A two-helix minibinder on the transcriptional activator FeaR, edit by edit

The most distinctive residue of this binding site is a tryptophan. It sits at the end of a target helix with a histidine just after it, and arginines crowd the surface around it. A binder here has to cover greasy, aromatic surface and live with a great deal of positive charge at once. The target is the transcriptional activator FeaR from Nocardia macrotermitis, or possibly one domain of it. Every structure and every binding outcome below is computed; nothing has been measured, and whether any of these proteins really binds is unknown.

Target sequence: MPAAVLGRRRWPANRTSRCRTLHRAFAQLEESVAAYIRRRRLEQARLDLTTSRGRPNVAEVGARWHFADSSHFIRAFKKQYGETPAQFARRN

Starting binder sequence: DDEDDFDRFLRELYRYFQERLRRYLAEQRRELEAAGLSPAEVEEELEERAERAKSSYRREVREEFQ

The tryptophan is W65 of the target and the histidine is H66. Near them lie the target's R40, R41 and R64. Further along, the site becomes less charged, with Y36, I37, V33, F26 and A25, and R18 lies towards its far side.

The binder is a minibinder of 66 residues, built as two helices joined by a loop. In the starting model, helix 1 supplies most of the contacts. Its F6 and F9 cover W65, its L13 lies against Y36 and I37, and its F17 and Y24 reach F26 and A25. Helix 2 adds Y57 and E60 at V33, and E64 and F65 near I37 and R41. Each variant below is made from the best design so far, called the template, and an edit is kept only if the variant is predicted to do better.

1. Variant A35D: predicted target affinity is similar to the template's. Binder residue A35 lies late in helix 1 and has no steady contact with the target. As aspartate, it forms a hydrogen bond to the target's R9, but through its backbone, so the new acidic side chain is not what makes the bond. The whole binder also shifts a little in the model. One added bond at the margin of the interface probably counts for little, which would fit the flat result. The template stays as it was.

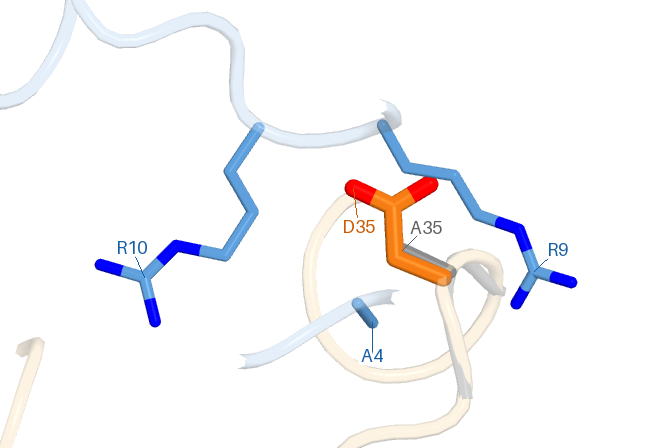
A35D, with the old side chain in gray, the new one in orange and the target's A4, R9 and R10 in blue. Throughout, dashed lines are the polar contacts of just the one model drawn; the description keeps to bonds found in a majority of the models.

2. The E12Y/R49H/F65W variant's grip on the target is predicted to be looser than before. In the template, E12 on helix 1 forms a salt bridge with the target's R40, and F65 near the end of helix 2 lies against I37, R41 and H66. R49, on helix 2, has no steady partner. The model gives no trustworthy placement for the variant, so its new contacts cannot be read. Tyrosine carries no negative charge to pair with R40, which may contribute, but the three edits arrive together and none can be singled out. The template is unchanged.

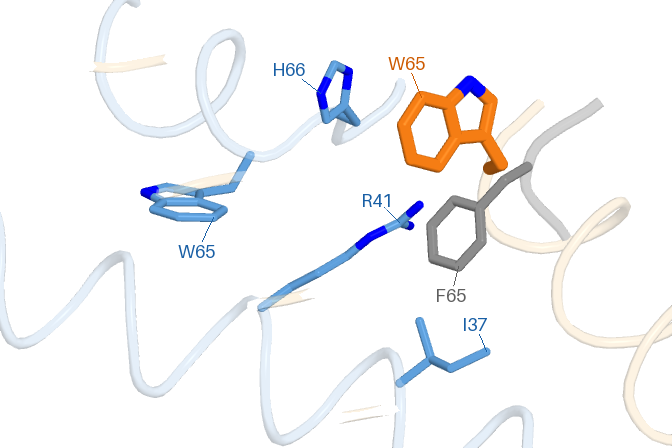
F65W beside the target's I37, R41, W65 and H66.

3. Predicted binding verdict for F9L/E19P/E44R in the binder: worsened. F9 is a central helix 1 residue that covers W65 and the side chains of R40, R41 and Q44. E19, also on helix 1, and E44, on helix 2, have no steady target contact. Again the modelled position is too uncertain to interpret. Proline is a poor fit inside a helix, so E19P may disturb the very segment that carries most of the interface. This is an inference, and the variant alone cannot separate it from the other two edits. None is carried forward.

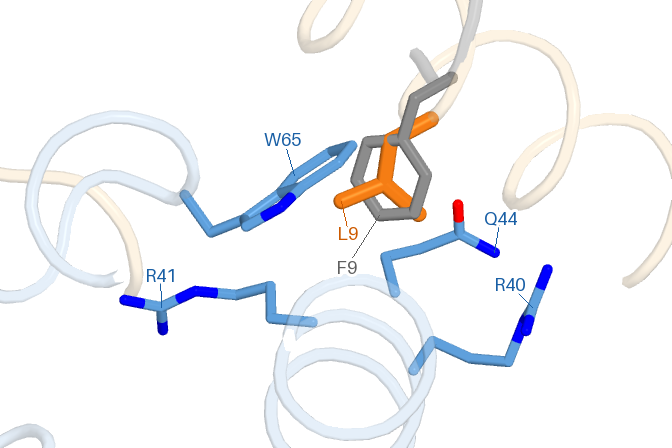
F9L beside the target's R40, R41, Q44 and W65.

4. The binder with L13N/Y57F/F65Y is predicted to be a weaker hit than the template. L13 sits mid-helix 1 against Y36, I37 and R40; Y57 on helix 2 covers V33; F65 touches I37, R41 and H66. All three are therefore interface positions, and the model cannot say with confidence where their replacements go. Asparagine is polar where leucine was greasy, a likely handicap beside I37, though the other edits may share the blame. The template stands.

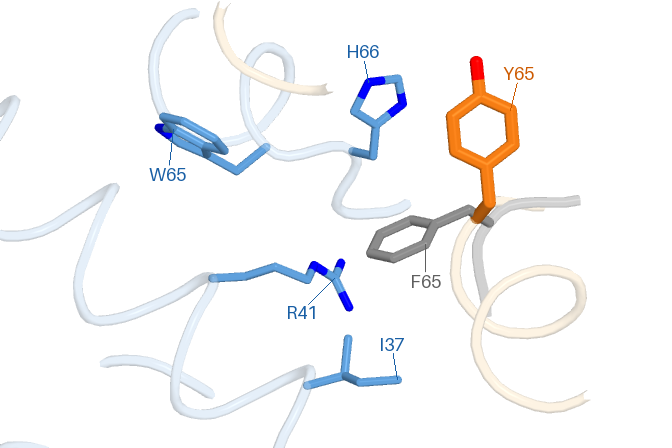
F65Y beside the target's I37, R41, W65 and H66.

5. Variant Y24Q: predicted target affinity is lower than the template's. This is a single edit, so the change belongs to position 24 alone. Y24 lies towards the later part of helix 1 and rests on the target's A25. Glutamine is polar and has no aromatic ring, so it probably offers poorer cover for that small nonpolar residue. The new pose is not reliable enough to show what Q24 does instead. The tyrosine stays in the template.

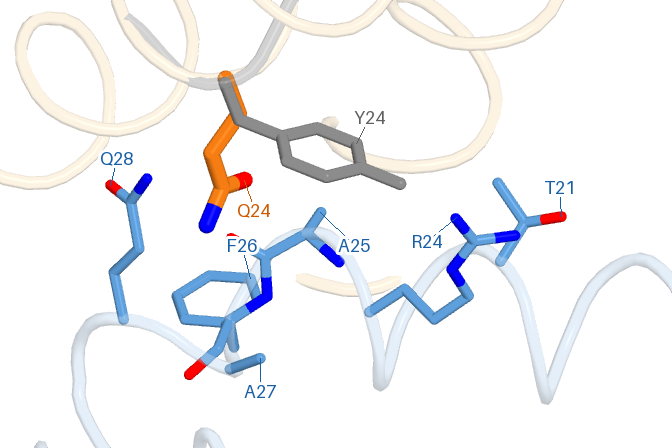
Y24Q beside the target's T21, R24, A25, F26, A27 and Q28.

6. The F6N/E41D variant's grip on the target is predicted to be looser than before. F6 is near the start of helix 1, against W65 and H66. E41, on helix 2, makes no steady contact, and aspartate keeps its negative charge. Asparagine is smaller and polar, and so likely a poor partner for the broad aromatic surface of W65. That makes F6N the more plausible culprit, but the pair is not separated here and the model offers no dependable view of the new contacts. The template keeps both original residues.

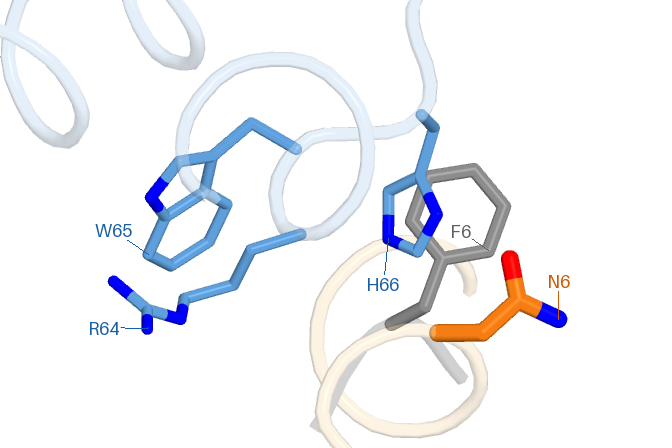
F6N beside the target's R64, W65 and H66.

7. Predicted binding verdict for F17T/Y24L/E64W in the binder: worsened. F17 lies against the target's F26, and Y24 against A25, both from helix 1. E64, near the end of helix 2, touches I37 and forms a salt bridge with R41. Tryptophan has no charge with which to replace that bridge, a plausible cost beside an arginine. Still, three contact residues change at once, the new arrangement is unclear, and the loss cannot be divided among them. The template is not altered.

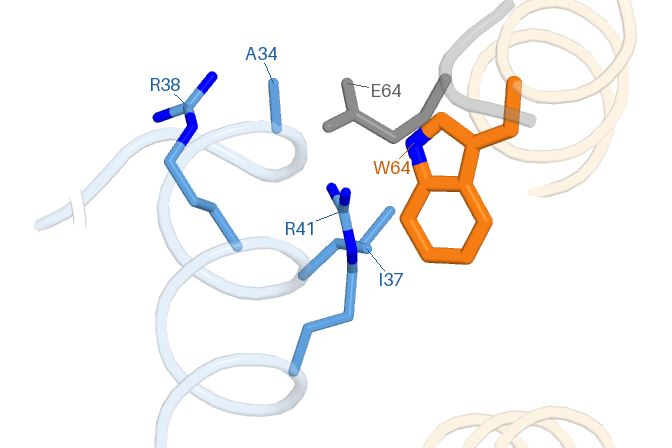
E64W beside the target's A34, I37, R38 and R41.

8. The binder with E41K is predicted to be a comparable hit to the template. Position 41 is on helix 2 and has no steady contact with the target in the template. The edit turns a negative side chain into a positive one, a drastic change that would be risky next to an arginine in the interface. Here it appears to matter little, presumably because the residue stands clear of the main contacts. The modelled pose is uncertain, so that reading remains tentative. The edit is not carried forward.

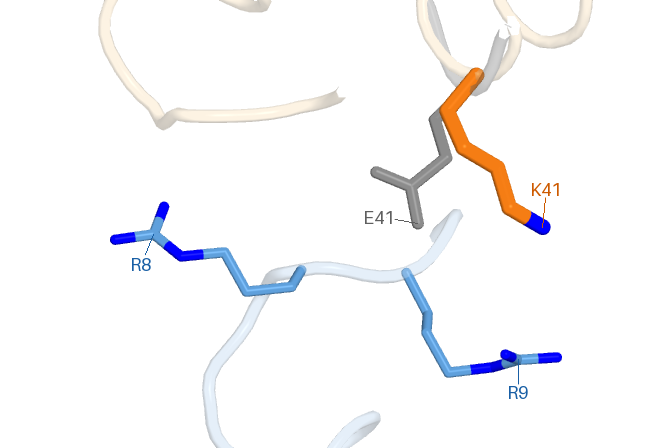
E41K beside the target's R8 and R9.

9. Variant L13D/G36Q/E64W: predicted target affinity is lower than the template's. L13 holds Y36, I37 and R40 from the middle of helix 1; G36 is in the loop between the helices, without a steady target contact; E64 meets I37 and R41 from helix 2. Aspartate puts a charge where the binder had a greasy side chain, and burying it near I37 would probably be costly, even with R40 close by. The placement of the variant is not settled, and E64W removes a charge at the same time, so the blame stays shared. The template remains the same.

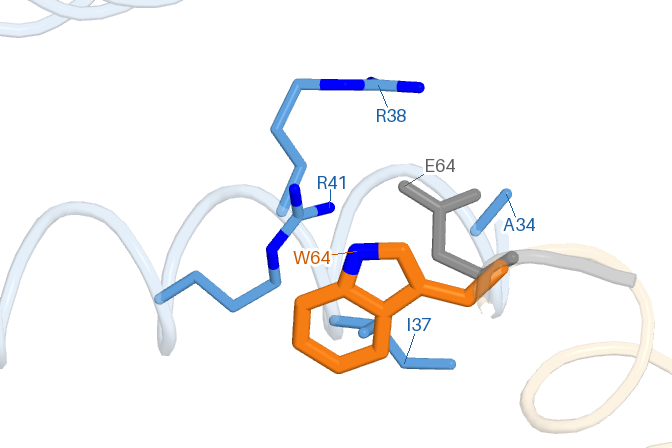
E64W beside the target's A34, I37, R38 and R41.

10. The R20Y/E41I/F65M variant's grip on the target is predicted to be looser than before. R20, on helix 1, rests against the target's L29. E41 is a helix 2 residue with no steady contact, and F65 covers I37, R41 and H66. Methionine is greasy but not aromatic, so it may be a poorer match than phenylalanine for H66 and the arginine beside it. That is only one possibility among three edits, and no confident new contacts are available to test it. The template is kept.

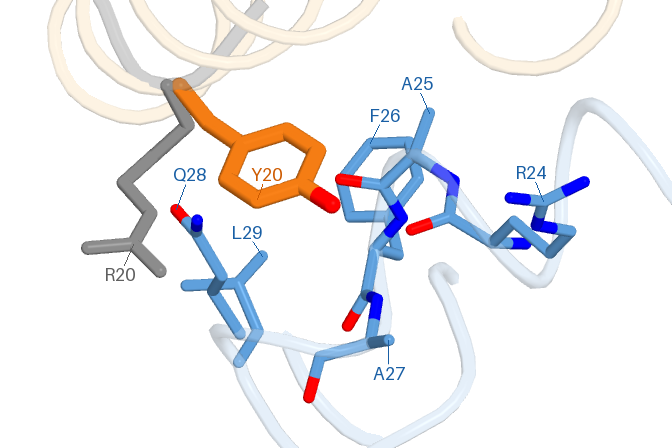
R20Y beside the target's R24, A25, F26, A27, Q28 and L29.

11. Predicted binding verdict for E12F/V61I in the binder: worsened. E12 forms the salt bridge with the target's R40, while V61 on helix 2 makes only marginal contact with I37. Phenylalanine cannot form a salt bridge, so the loss of a negative charge at position 12 is a reasonable suspect. V61I is a milder change, from one greasy side chain to a slightly larger one, but it cannot be cleared, since the model does not resolve the variant's pose. Neither edit enters the template.

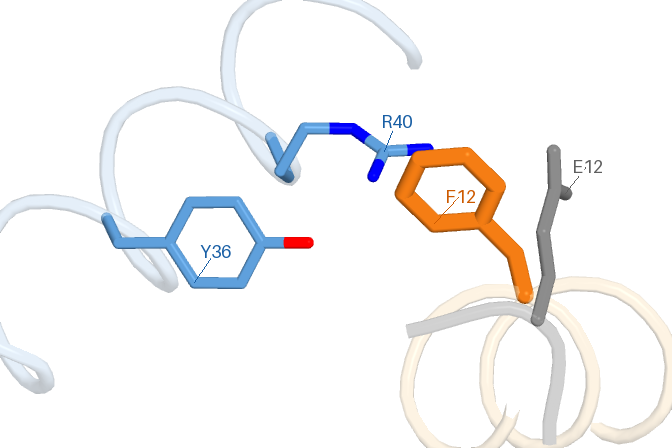
E12F beside the target's Y36 and R40.

12. The binder with F9L is predicted to be a far stronger hit than the template. L9 still covers R40, R41 and W65, giving up only Q44, and the binder shifts in the model. D5 now reaches W65, F6 reaches R41, and F17 reaches L22. The salt bridge between E12 and R40 disappears, so it is evidently not essential to the predicted gain. Leucine is smaller than phenylalanine, which may let its neighbours settle closer around W65. The same edit appeared earlier with E19P and E44R in a variant that fell behind, so the harm there points to one or both of those companions. F9L is carried forward into a new template.

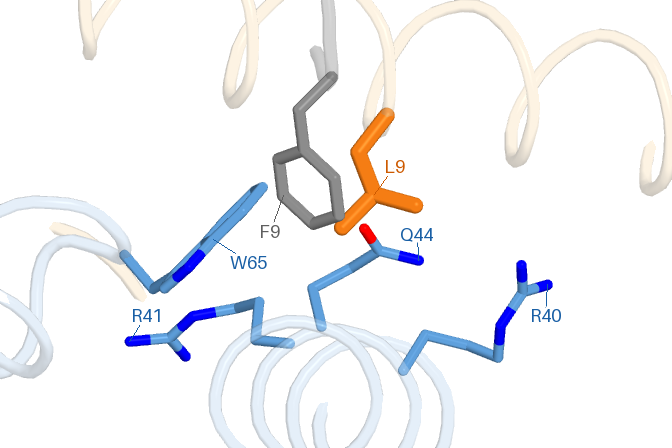
F9L beside the target's R40, R41, Q44 and W65.

13. Variant Y16W/A53F/E60V: predicted target affinity is lower than the new template's. On helix 1, W16 keeps Y36 and adds V33. On helix 2, F53 exchanges T21 and L22 for F26 and L29, and V60 touches E30, V33 and A34. The pose shifts, E12 regains its salt bridge with R40, L37 meets W11 and R52 meets F26. Against this, F6 and L9 both let go of R41, F17 lets go of L22, and E60's hydrogen bond to the backbone of V33 is gone. Valine's side chain cannot make such a bond, which may be part of the cost. The contacts give no clear balance, and no single edit can be blamed. The F9L template stays.

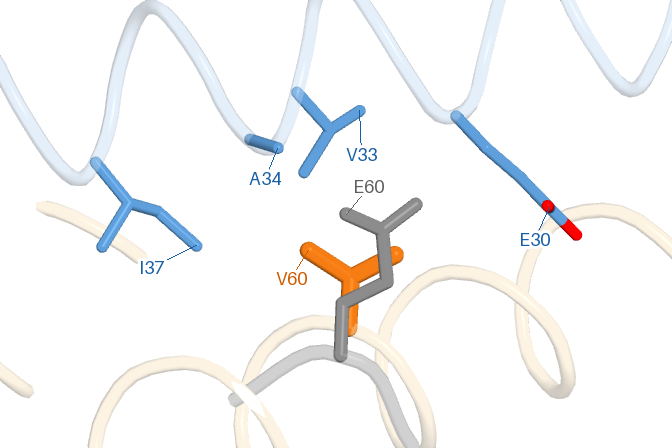
E60V beside the target's E30, V33, A34 and I37.

14. The L13I/Y16F variant's grip on the target is predicted to be tighter than before. I13 keeps the same partners as L13, namely Y36, I37 and R40. F16 keeps Y36 and gains F26. Elsewhere, E12 recovers its salt bridge with R40, L21 touches A25, and S56 on helix 2 touches L22. Phenylalanine lacks tyrosine's polar hydroxyl, which may suit it to the greasy surface of F26. The two edits are tested only as a pair, so the credit is shared. Both join F9L in the template.

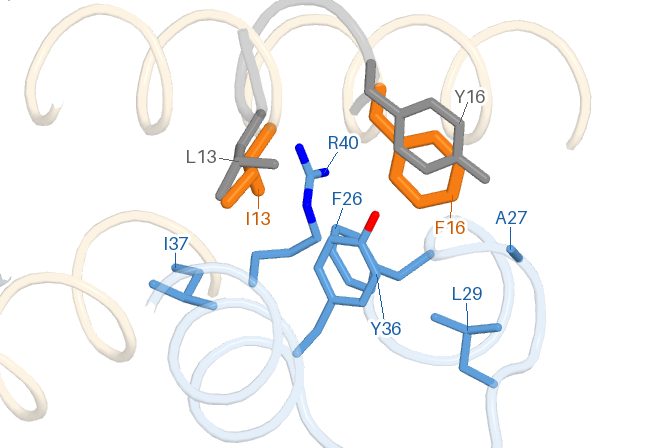
L13I and Y16F beside the target's F26, A27, L29, Y36, I37 and R40.

15. Predicted binding verdict for D5P/F6L/R20K in the binder: improved. At the start of helix 1, P5 keeps W65 and adds R64, and L6 holds R41, W65 and H66 just as F6 did. Further along, K20 gives up A25 and F26 for a faint contact with Q28, and L21 also leaves A25. E64 on helix 2 gains contact with R38. The nonpolar ring of proline may suit W65 better than the charged aspartate, and that would fit the gain at this end, but the three edits are not separated. All three are carried forward.

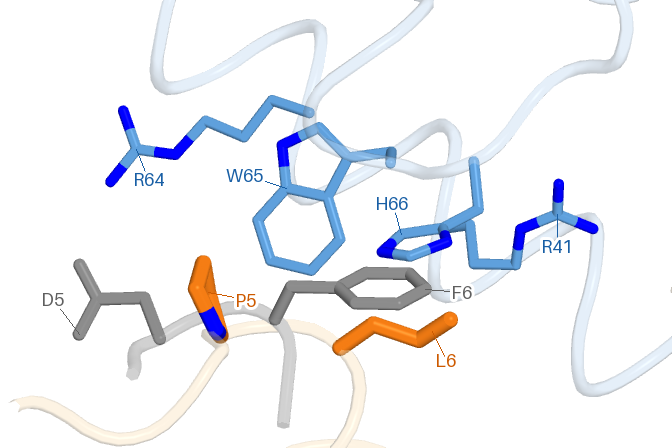
F6L and D5P beside the target's R41, R64, W65 and H66.

16. The binder with E48A/R52A/Y57H is predicted to be a comparable hit to the template. All three positions are on helix 2. In the template, R52 sits close to the target's R18, two positive charges together, and Y57 covers V33. In the variant, A48 and A52 both rest on R18, E45 forms a salt bridge with it, and R49 touches it too. H57, however, has only slight contact with L22 and V33. Relief from the like charges may be offset by the weaker cover at V33, which would leave the total about level. The template is unchanged.

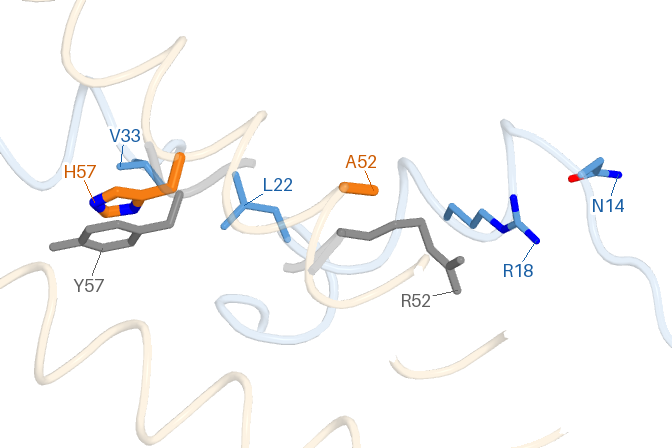
R52A and Y57H beside the target's N14, R18, L22 and V33.

17. Variant L6Y: predicted target affinity is far lower than the template's. Y6 still lies against W65 and H66 but no longer against R41, and its neighbour P5 loses R64. R52 is no longer crowded against R18, a change that ought to help but does not rescue the variant. An aromatic ring was tolerated at this position earlier, as F6, so tyrosine's polar hydroxyl is a more likely problem than the ring itself. Even so, the contacts lost look modest beside so large a drop, and they do not fully explain it. L6 stays.

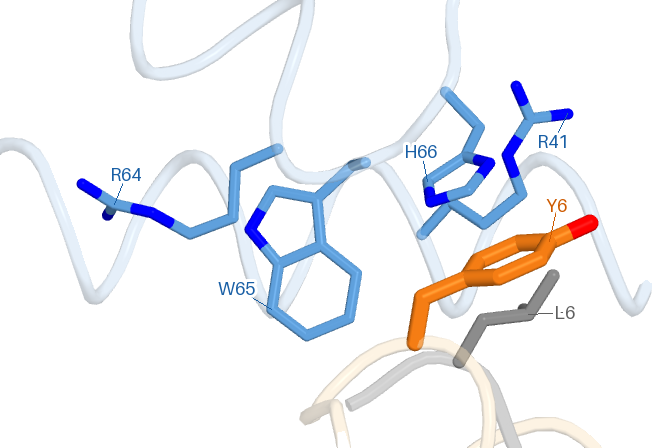
L6Y beside the target's R41, R64, W65 and H66.

18. The E64M variant's grip on the target is predicted to be looser than before. E64 touches A34 and R38 and forms salt bridges with R38 and R41. M64 spreads over A34, I37, R38 and R41, yet it has no charge, so both bridges go. D4 gains contact with H66, and R52 no longer crowds R18, but E60 loses its hydrogen bond to the backbone of V33, and F65 loses I37. As this is a single edit, the comparison suggests that negative charge here is worth more than extra greasy contact. The glutamate is retained.

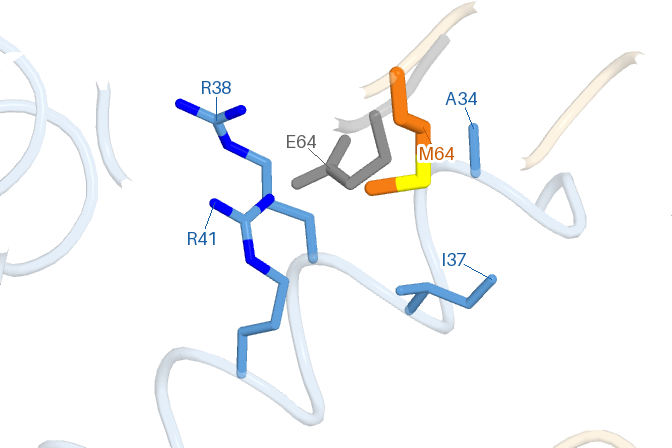
E64M beside the target's A34, I37, R38 and R41.

The best design overall is therefore the template left by the D5P/F6L/R20K variant. It differs from the starting binder by those three edits together with F9L, L13I and Y16F, and it is predicted to bind far better than the start.

Final binder sequence: DDEDPLDRLLREIYRFFQEKLRRYLAEQRRELEAAGLSPAEVEEELEERAERAKSSYRREVREEFQ

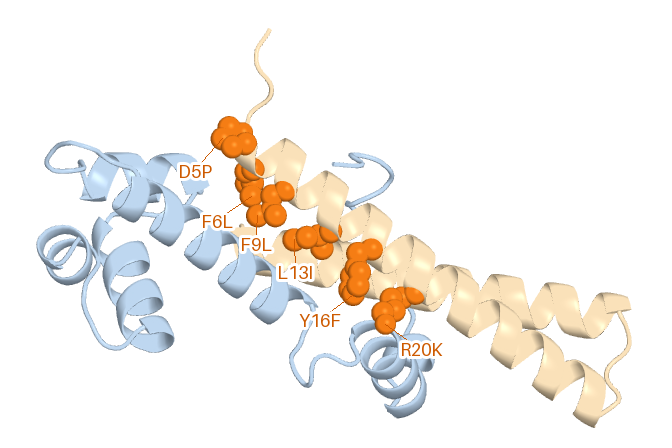
The whole final complex, with the target in pale blue, the binder in pale orange and the side chains that differ from the start as orange spheres.

What this target wants from a binder, as far as the predictions go, begins at W65 and H66. They favor compact, greasy residues at the start of helix 1: leucine at position 9, which brings a large gain on its own, with leucine at position 6 and proline at position 5, whose separate shares are unknown. Polar side chains at position 6 are best avoided. Tyrosine there is far worse by itself, and asparagine also does worse, though in company with another edit.

The middle of the site, around Y36, I37 and F26, is best served by nonpolar side chains. Isoleucine at 13 and phenylalanine at 16 are favored as a pair, whereas asparagine and aspartate at 13 appear only in weaker variants with several edits. Further along, tyrosine at 24 is preferred to glutamine beside A25. Phenylalanine at 17 and at 65 is worth keeping, although the replacements tried there were never tested alone.

The arginines call for acids in the right places. Glutamate at 64, facing R38 and R41, has the clearest support, since even a well-packed methionine does worse. Glutamate at 12 can pair with R40, but the large gain from F9L comes without that bridge, so it looks helpful rather than indispensable. Glutamate at 60 offers a hydrogen bond to the backbone of V33, and the evidence for keeping it is suggestive only.

Positive charge near R18 is a remaining weakness on paper, because the final design still holds R52 close to it. Relieving that clash did not by itself lift the predictions in the variants where it happened, and each of those also changed something else. Positions outside the contacts, such as 35 and 41, tolerate the single edits tried, while a proline within helix 1 is a risk the predictions give some reason, but no proof, to avoid.